# Designing a minibinder for a MaoC-like dehydratase domain

The target is the N-terminal of MaoC-like dehydratase domain-containing protein from Alphaproteobacteria.

Target sequence: MFVFETFEPGKIIGSRTLVLGPDLIEKWLGLFPADRDGDTMPPGMMAAVYIRAYSDILVPRPPGNVHGQQLFTVNRMPKIGDELITDLRCEGKELKGERRWVRFGSETRRADGELMFSGLMTTLWAK

Starting binder: MAERIRMSLEFDEDEDAWFIVMEDEDGDEQRYKIDPSDLEGIVDDDDDPDDVLDRGSDEVIDSFFLNVID

The two are predicted to dock like this:
């Protein structure tokens, strides 16, 4: 169980690979056809790539966590077919009264190592 | 020169629906409506959106993205 005590600031928590295959892209575009961006990953899927990694890495986690602020910094959007590796790190944590704040940092790279985008998410951790 | 994009979860009272909202530094938004069927068992029609945002936003965001991208 990932609880507040578990997190160590500065430590890599885990990594997940996602192949940005055509089937996955068309599943997204079936819901959001206006998000198509040529041979480039649809913009909304940047959040999907991050959340998939977050959810796969932080298992099990308690119910009742609250996503606070999420900020992405984009160097380059991936292309359809790219193999993406997302690393998740604890950037810091703070106990403010009874509220357990955890900051998660992420970096999503192509398999060749080129950084595509990174994220910073502040989360209120339930326990 | 890297682009910054903020993601948030919002409830739209006019559409009576939840959205993932992605906003760039210029204030331009892209909005992704969450199908209510993706929220079955997580959010009831009677739930107060503010309560969902305070206690259930992780589950809403996870359910949406995990249902549309595996």
């Amino acid at each position: 169980m990932f609880v507040f005590e578990t997190f160590e600031p500065g430590k890599i928590i885990g990594s997940r690979t996602l192949v940005l295959g055509p089937d996955l892209i068309e599943k997204w575009l079936g819901l959001f056809p206006a998000d198509r961006d040529g041979d480039t990953m649809p913009p909304g899927m940047m959040a999907a790539v991050y959340i998939r990694a977050y959810s796969d890495i932080l298992v099990p986690r308690p119910p009742g966590n609250v996503h606070g602020q999420q900020l992405f910094t984009v160097n380059r959007m991936p292309k359809i077919g790219d193999e993406l590796i997302t690393d998740l790190r604890c950037e810091g944590k703070e106990l403010k009264g009874e509220r357990r704040w955890v900051r998660f940092g992420s970096e999503t790279r192509r398999a060749d190592g080129e950084l595509m985008f990174s994220g910073l998410m502040t989360t209120l951790w339930a326990k | 020169m890297a682009e910054r994009i903020r993601m948030s979860l919002e409830f739209d009272e006019d559409e009576d629906a939840w959205f993932i909202v992605m906003e760039d530094e210029d204030g331009d938004e892209q909005r992704y409506k969450i199908d209510p069927s993706d929220l079955e068992g997580i959010v009831d029609d009677d739930d107060d959106p503010d309560d969902v945002l305070d206690r259930g936003s992780d589950e809403v965001i996870d359910s949406f993205f995990l249902n549309v991208i595996d």

Every structure and every effect on binding described here is computed, not measured.

## 1. Asp62Glu

What does Asp62Glu, in the binder's helix, do to binding?

Result: The candidate is expected to be a stronger binder. Glutamate keeps aspartate's salt bridge with target Arg61 and hydrogen bond to target Ser55, and its extra methylene may be what lets it also rest against that serine. Although binder Met7 loses contact with target Ala47, this becomes the best design so far.

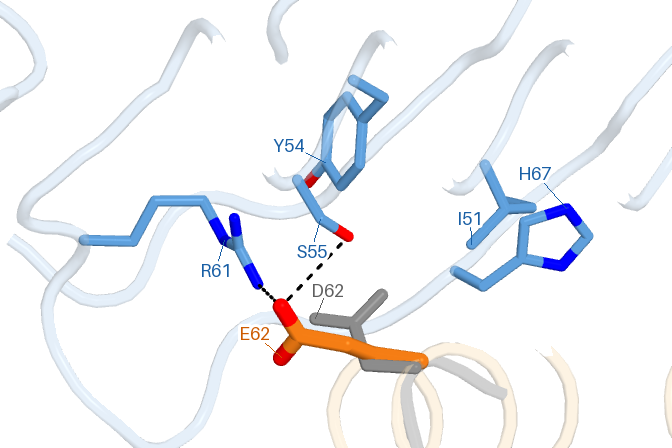
Asp62Glu beside target Ser55 and Arg61, with the old side chain gray, the new one orange and target residues blue. Throughout, dashed lines are the polar contacts of just the one model drawn; a bond that most other predictions lack is treated as absent in the text.

## 2. Lys33Gln

How does Lys33Gln, in the binder's third strand, compare?

Result: Predicted affinity is essentially unchanged. Either side chain only grazes target Phe32, so the charge seems unimportant. Lys33 stays.

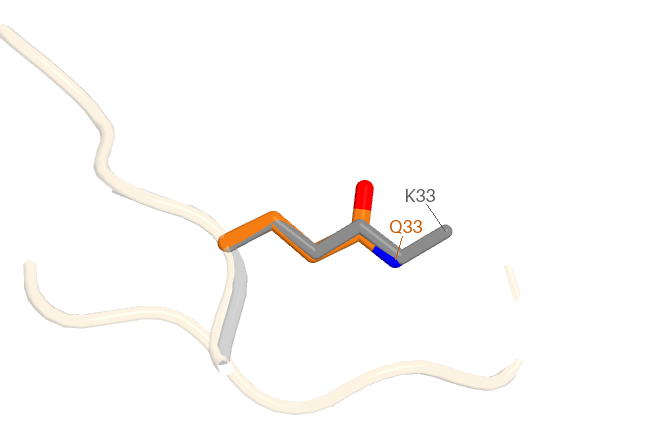
Lys33Gln, with no target residue near enough to draw.

## 3. Ala2Arg + Arg55Tyr

What follows from Ala2Arg + Arg55Tyr, near the binder's N-terminus and in its helix?

Result: The pair is expected to leave affinity much as it is, and is dropped. Where alanine only brushes the target, Arg2 lies against Thr73 and hydrogen-bonds to Asn75. Tyr55, like arginine, skims target residues 64 to 66. New contacts at an edge need not bring a net gain.

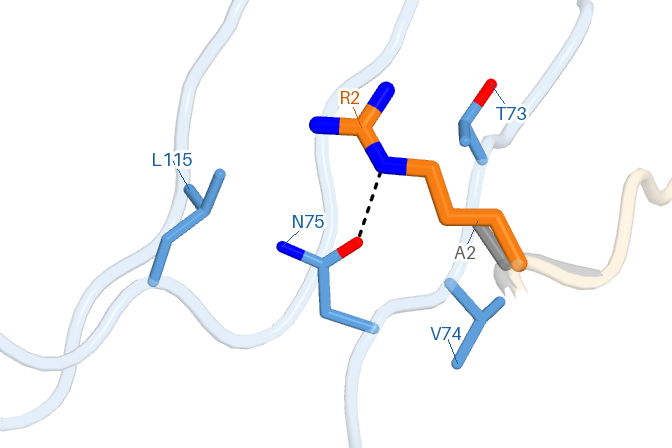
Ala2Arg near target Thr73, Val74 and Asn75.

## 4. Tyr32Glu

What is the effect of Tyr32Glu, in the binder's third strand?

Result: This candidate is expected to be a far weaker binder, and is discarded. Tyrosine nestles among target Trp28, Phe32, Asp35 and Gly44, hydrogen-bonding to Asp35 and the Gly44 backbone. The mutant cannot be placed reliably on the target. Losing the ring and bringing a negative charge toward Asp35 could both contribute.

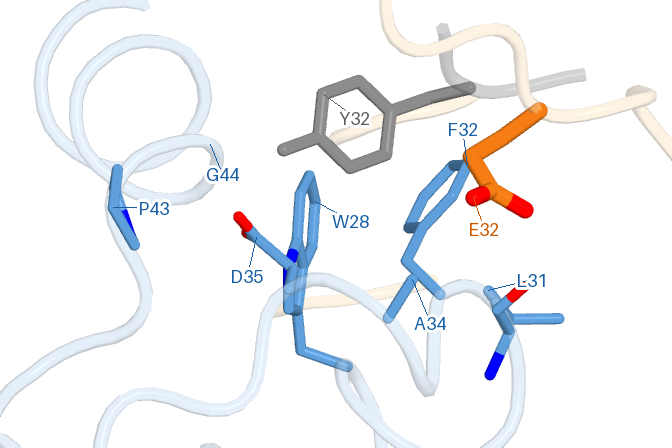
Tyr32Glu with target Trp28, Phe32, Asp35 and Gly44.

## 5. Met22Phe + Asp58Glu

How does the binder fare with Met22Phe + Asp58Glu, in its second strand and helix?

Result: Affinity is expected to stay about level. Phe22 covers target Gly44 and Ala47, as methionine does. Glu58 retains the hydrogen bond to target Tyr54 and salt bridge with target Arg61, but trades a backbone hydrogen bond with target Asn65 for a side-chain one. Neither mutation is kept.

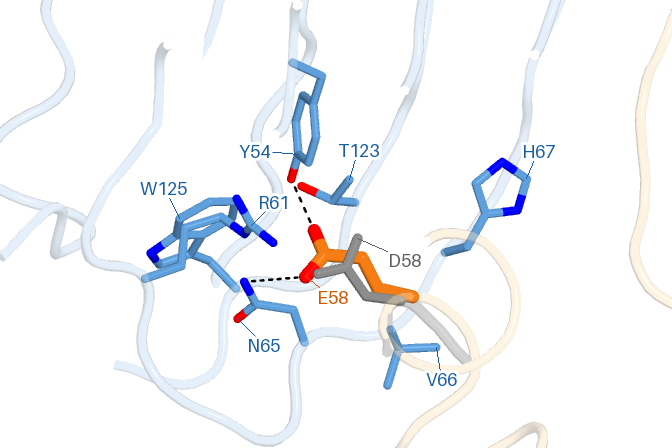
Asp58Glu near target Tyr54, Arg61 and Asn65.

## 6. Asp58Arg + Val68Tyr

What happens with Asp58Arg + Val68Tyr, both in the binder's helix?

Result: The pair is expected to reduce affinity, and is set aside. Arg58 gives up the target's Tyr54 and Arg61, hydrogen-bonding to its His67 and reaching its Met121 and Thr123. Val68 touches target Trp28 and Leu31, whereas Tyr68 touches Lys27 and Leu31. Binder Glu62 also loses target Ser55. Added bulk or the reversed charge may be responsible, but the mutations cannot be separated.

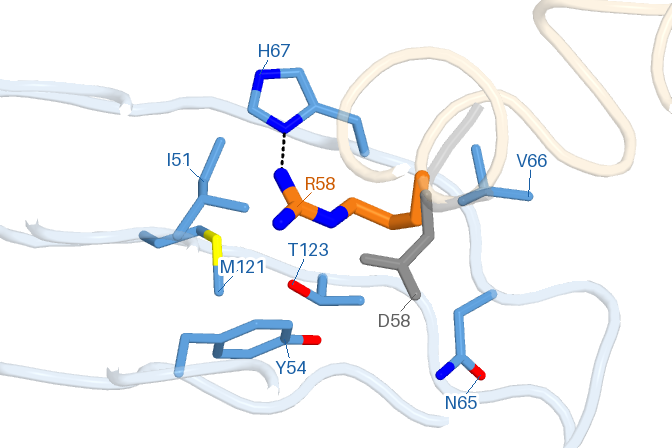
Asp58Arg near target Tyr54, His67, Met121 and Thr123.

## 7. Asp58Gly + Val68Ala

And what of Asp58Gly + Val68Ala, at the same positions?

Result: These mutations are expected to enhance affinity, and join Glu62 in the best design so far. Gly58 keeps only the backbone hydrogen bond to target Asn65, while Ala68 retains target Trp28 but not Leu31. Binder Glu62 again loses target Ser55, and the backbone of binder Asn67 gains a hydrogen bond to target Lys27.

Both of those side effects also occur in the previous candidate, so they do not explain the gain. Smaller residues may let the helix settle more comfortably, though neither mutation can be credited alone.

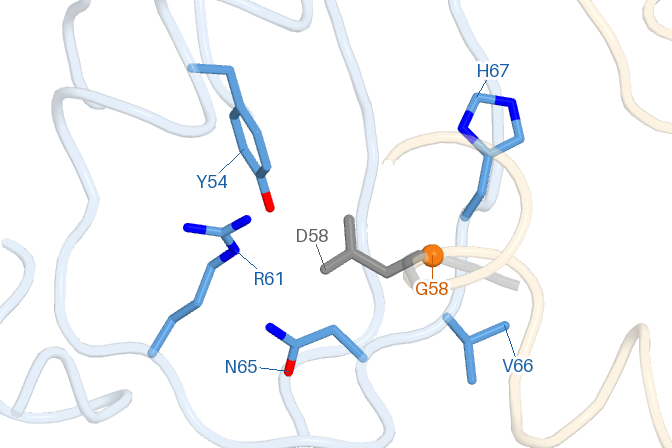
Asp58Gly near target Tyr54, Arg61 and Asn65.

## 8. Trp18Phe

Does Trp18Phe, in the binder's second strand, alter binding?

Result: No appreciable change is predicted. Neither aromatic ring makes lasting contact with the target, and Trp18 remains.

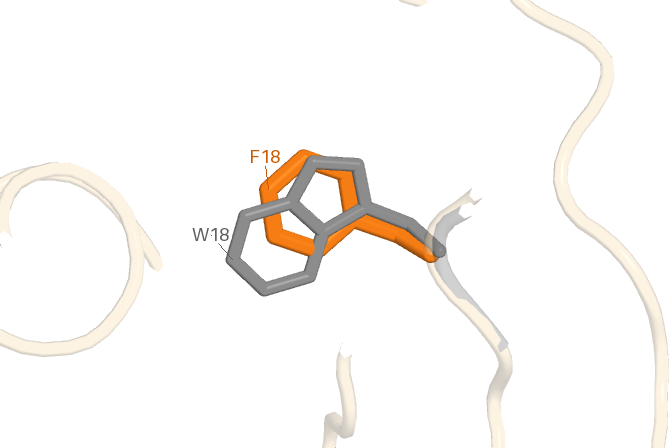
Trp18Phe, with no target residue within drawing range.

## 9. Ala2Pro + Arg55Glu

What comes of Ala2Pro + Arg55Glu, near the binder's N-terminus and in its helix?

Result: The candidate is expected to bind about equally well, and is not adopted. Old and new residues alike only brush the target, at residues 73 to 75 and 64 to 66 respectively. Binder Glu59 gains a hydrogen bond to the target Gly64 backbone, without evident benefit.

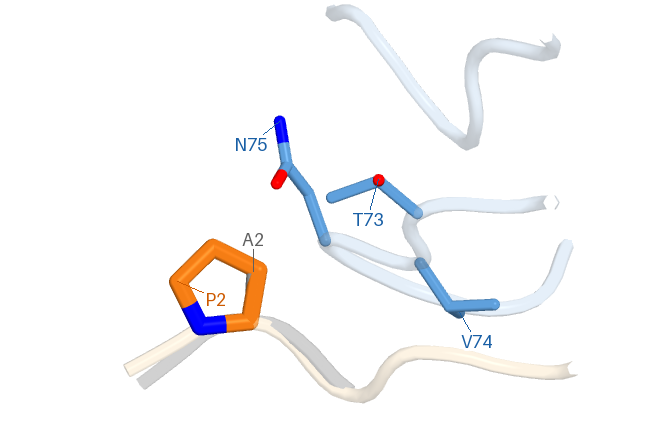
Ala2Pro near target Thr73, Val74 and Asn75.

## 10. Glu3Val

What does Glu3Val do in the binder's first strand?

Result: Expected affinity holds steady. This position pairs with target Val74 through the backbone, which valine can do as well as glutamate. Glu3 is retained.

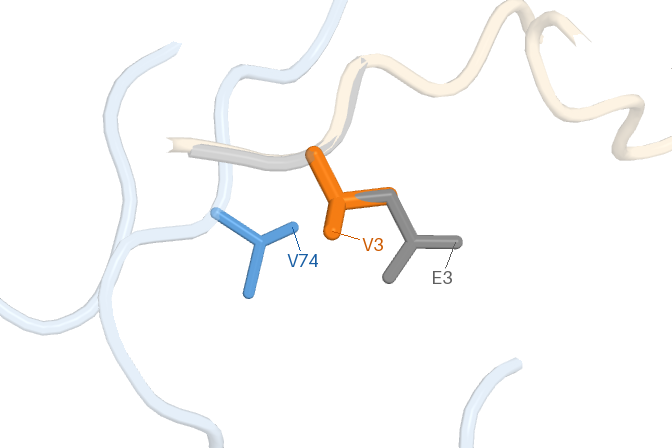
Glu3Val beside target Val74.

## 11. Arg6Gln

How about Arg6Gln, further along that strand?

Result: The mutation is expected to be neutral, and is left behind. Arginine lightly touches target Gln69 and Gln70, and glutamine adds only a glancing contact with target Leu71.

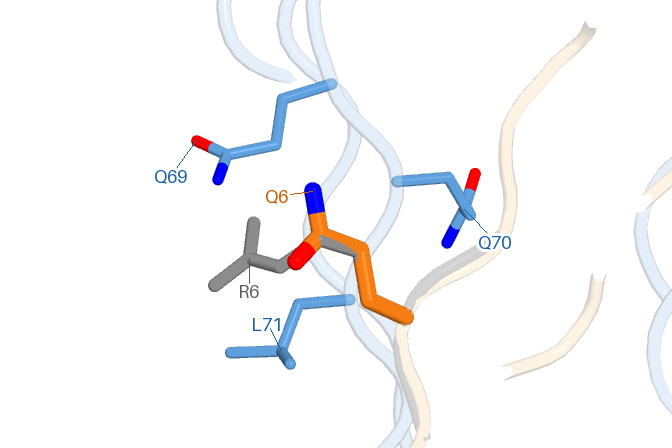
Arg6Gln near target Gln69, Gln70 and Leu71.

## 12. Tyr32Pro + Ile69Val

Where does Tyr32Pro + Ile69Val, in the binder's third strand and helix, lead?

Result: It is expected to reduce affinity sharply, and is rejected. Val69 keeps isoleucine's contacts with target Leu24, Ala48 and Arg52. Pro32, however, retains only target Phe32 and loses tyrosine's hydrogen bonds. The binder shifts and its first strand slips register, so that Met1 replaces Glu3 opposite target Val74.

Given the Tyr32Glu result, losing tyrosine is the likelier cause, and proline also suits strands poorly. A contribution from Val69 cannot be excluded.

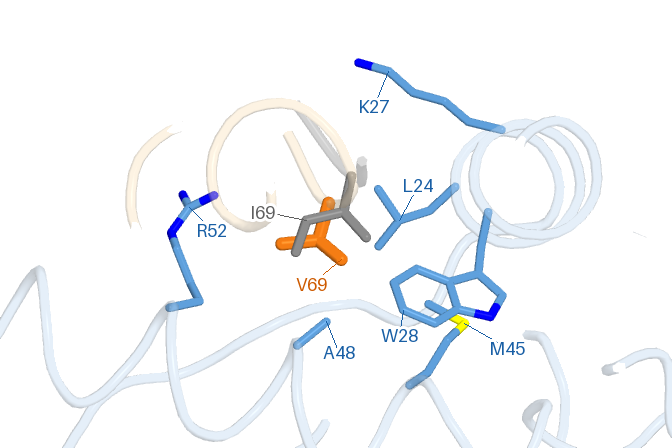
Ile69Val among target Leu24, Ala48 and Arg52.

## 13. Gln30Asn

Does Gln30Asn, in the binder's third strand, make a difference?

Result: A similar affinity is expected. The shorter amide exchanges a faint contact with target Asp35 for one with target Pro43, suggesting a peripheral role. Gln30 stays.

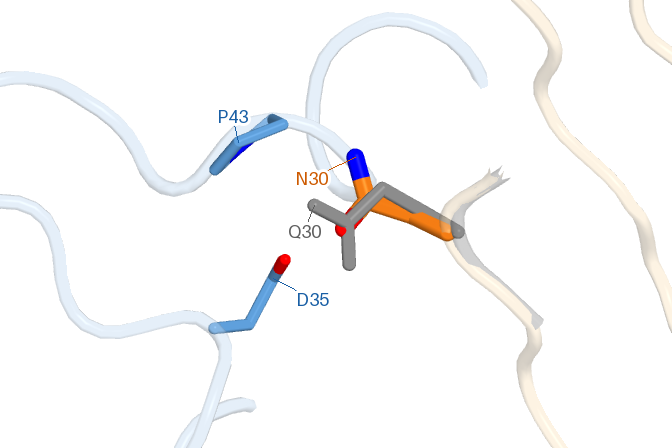
Gln30Asn near target Asp35 and Pro43.

## 14. Phe64Tyr

What does Phe64Tyr do in the binder's helix?

Result: The candidate is expected to be a much weaker binder. Phenylalanine sits against target Trp28 and Phe32, while tyrosine holds no stable target contact. Its hydroxyl may be too bulky or too polar for this aromatic patch. Binder Ile69 gains contact with target Trp28, apparently without compensating, and Phe64 is kept.

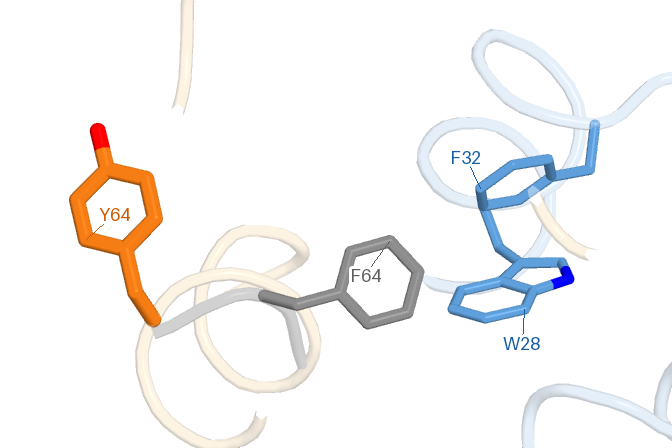
Phe64Tyr beside target Trp28 and Phe32.

## 15. Asp70Asn

What is the effect of Asp70Asn, at the binder's C-terminus?

Result: Little change in affinity is expected. The hydrogen bond to target Lys27 comes from the binder's backbone and survives the loss of side-chain charge. Asp70 remains.

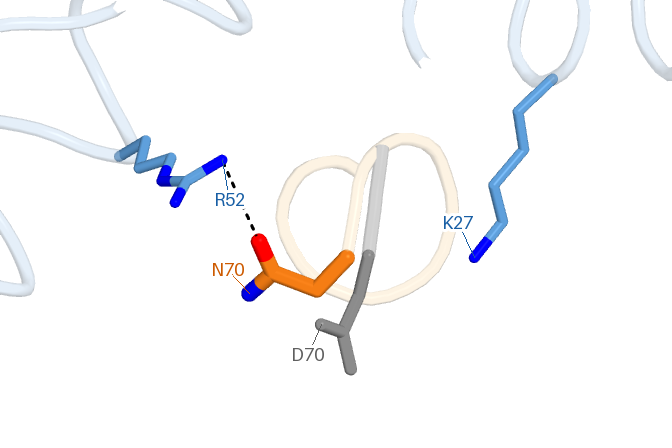
Asp70Asn near target Lys27 and Arg52.

## 16. Gly56Lys

How does Gly56Lys, in the binder's helix, affect binding?

Result: It is expected to enhance affinity, and is carried forward. Glycine only grazes target Asn65 and lysine makes no persistent target contact, so the contacts do not explain the gain. Lysine might steady the helix or offset the binder's many acidic residues.

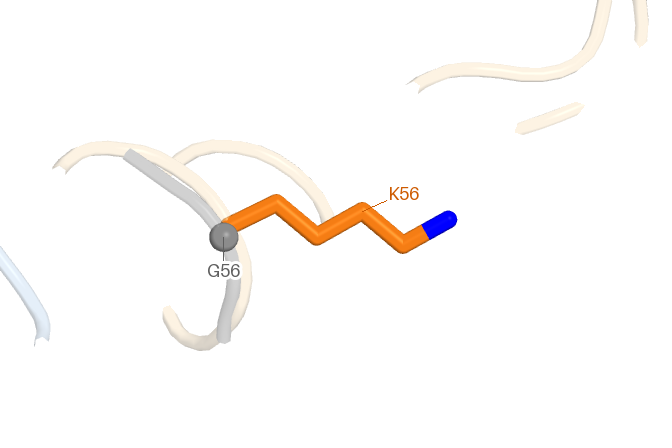
Gly56Lys, with no target residue close enough to show.

## The best design and what the target wants

Which design comes out ahead? It carries Gly56Lys + Asp58Gly + Asp62Glu + Val68Ala, has a confidently predicted interface, and is expected to be a far stronger binder than the starting design.

Final binder: MAERIRMSLEFDEDEDAWFIVMEDEDGDEQRYKIDPSDLEGIVDDDDDPDDVLDRKSGEVIESFFLNAID

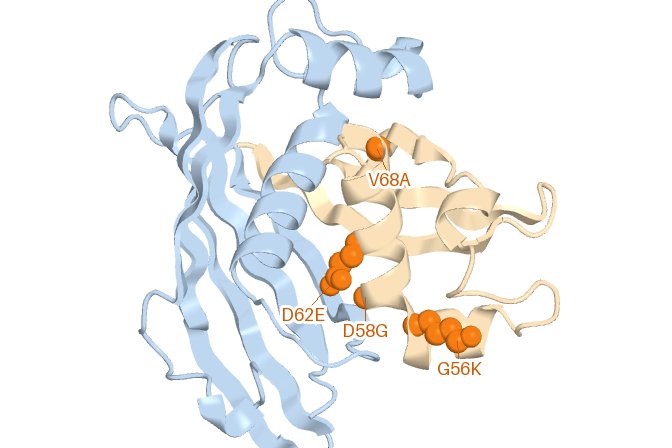
The final complex, with the target pale blue, the binder pale orange and side chains that differ from the start as orange spheres.

The predictions favor aromatic residues against the target's Trp28 and Phe32: tyrosine at binder position 32, where it also hydrogen-bonds to target Asp35 and Gly44, and phenylalanine at 64. Binder Met22, Ile61, Phe65, Leu66 and Ile69 extend the nonpolar surface along the target helix bearing Ala47, Ala48, Ile51 and Arg52, although none is tested alone. Binder residues 3, 5 and 7 pair through their backbones with target Val74, Phe72 and Gln70.

In the binder's helix, the predictions favor glutamate at 62 opposite target Arg61, small residues at 58 and 68 together, and lysine over glycine at 56. Binder positions 2, 3, 6, 18, 30, 33, 55 and 70 appear indifferent to the substitutions tried. The changes to avoid, on these predictions, are replacing Tyr32 with glutamate or proline, adding a hydroxyl to Phe64, and combining Arg58 with Tyr68.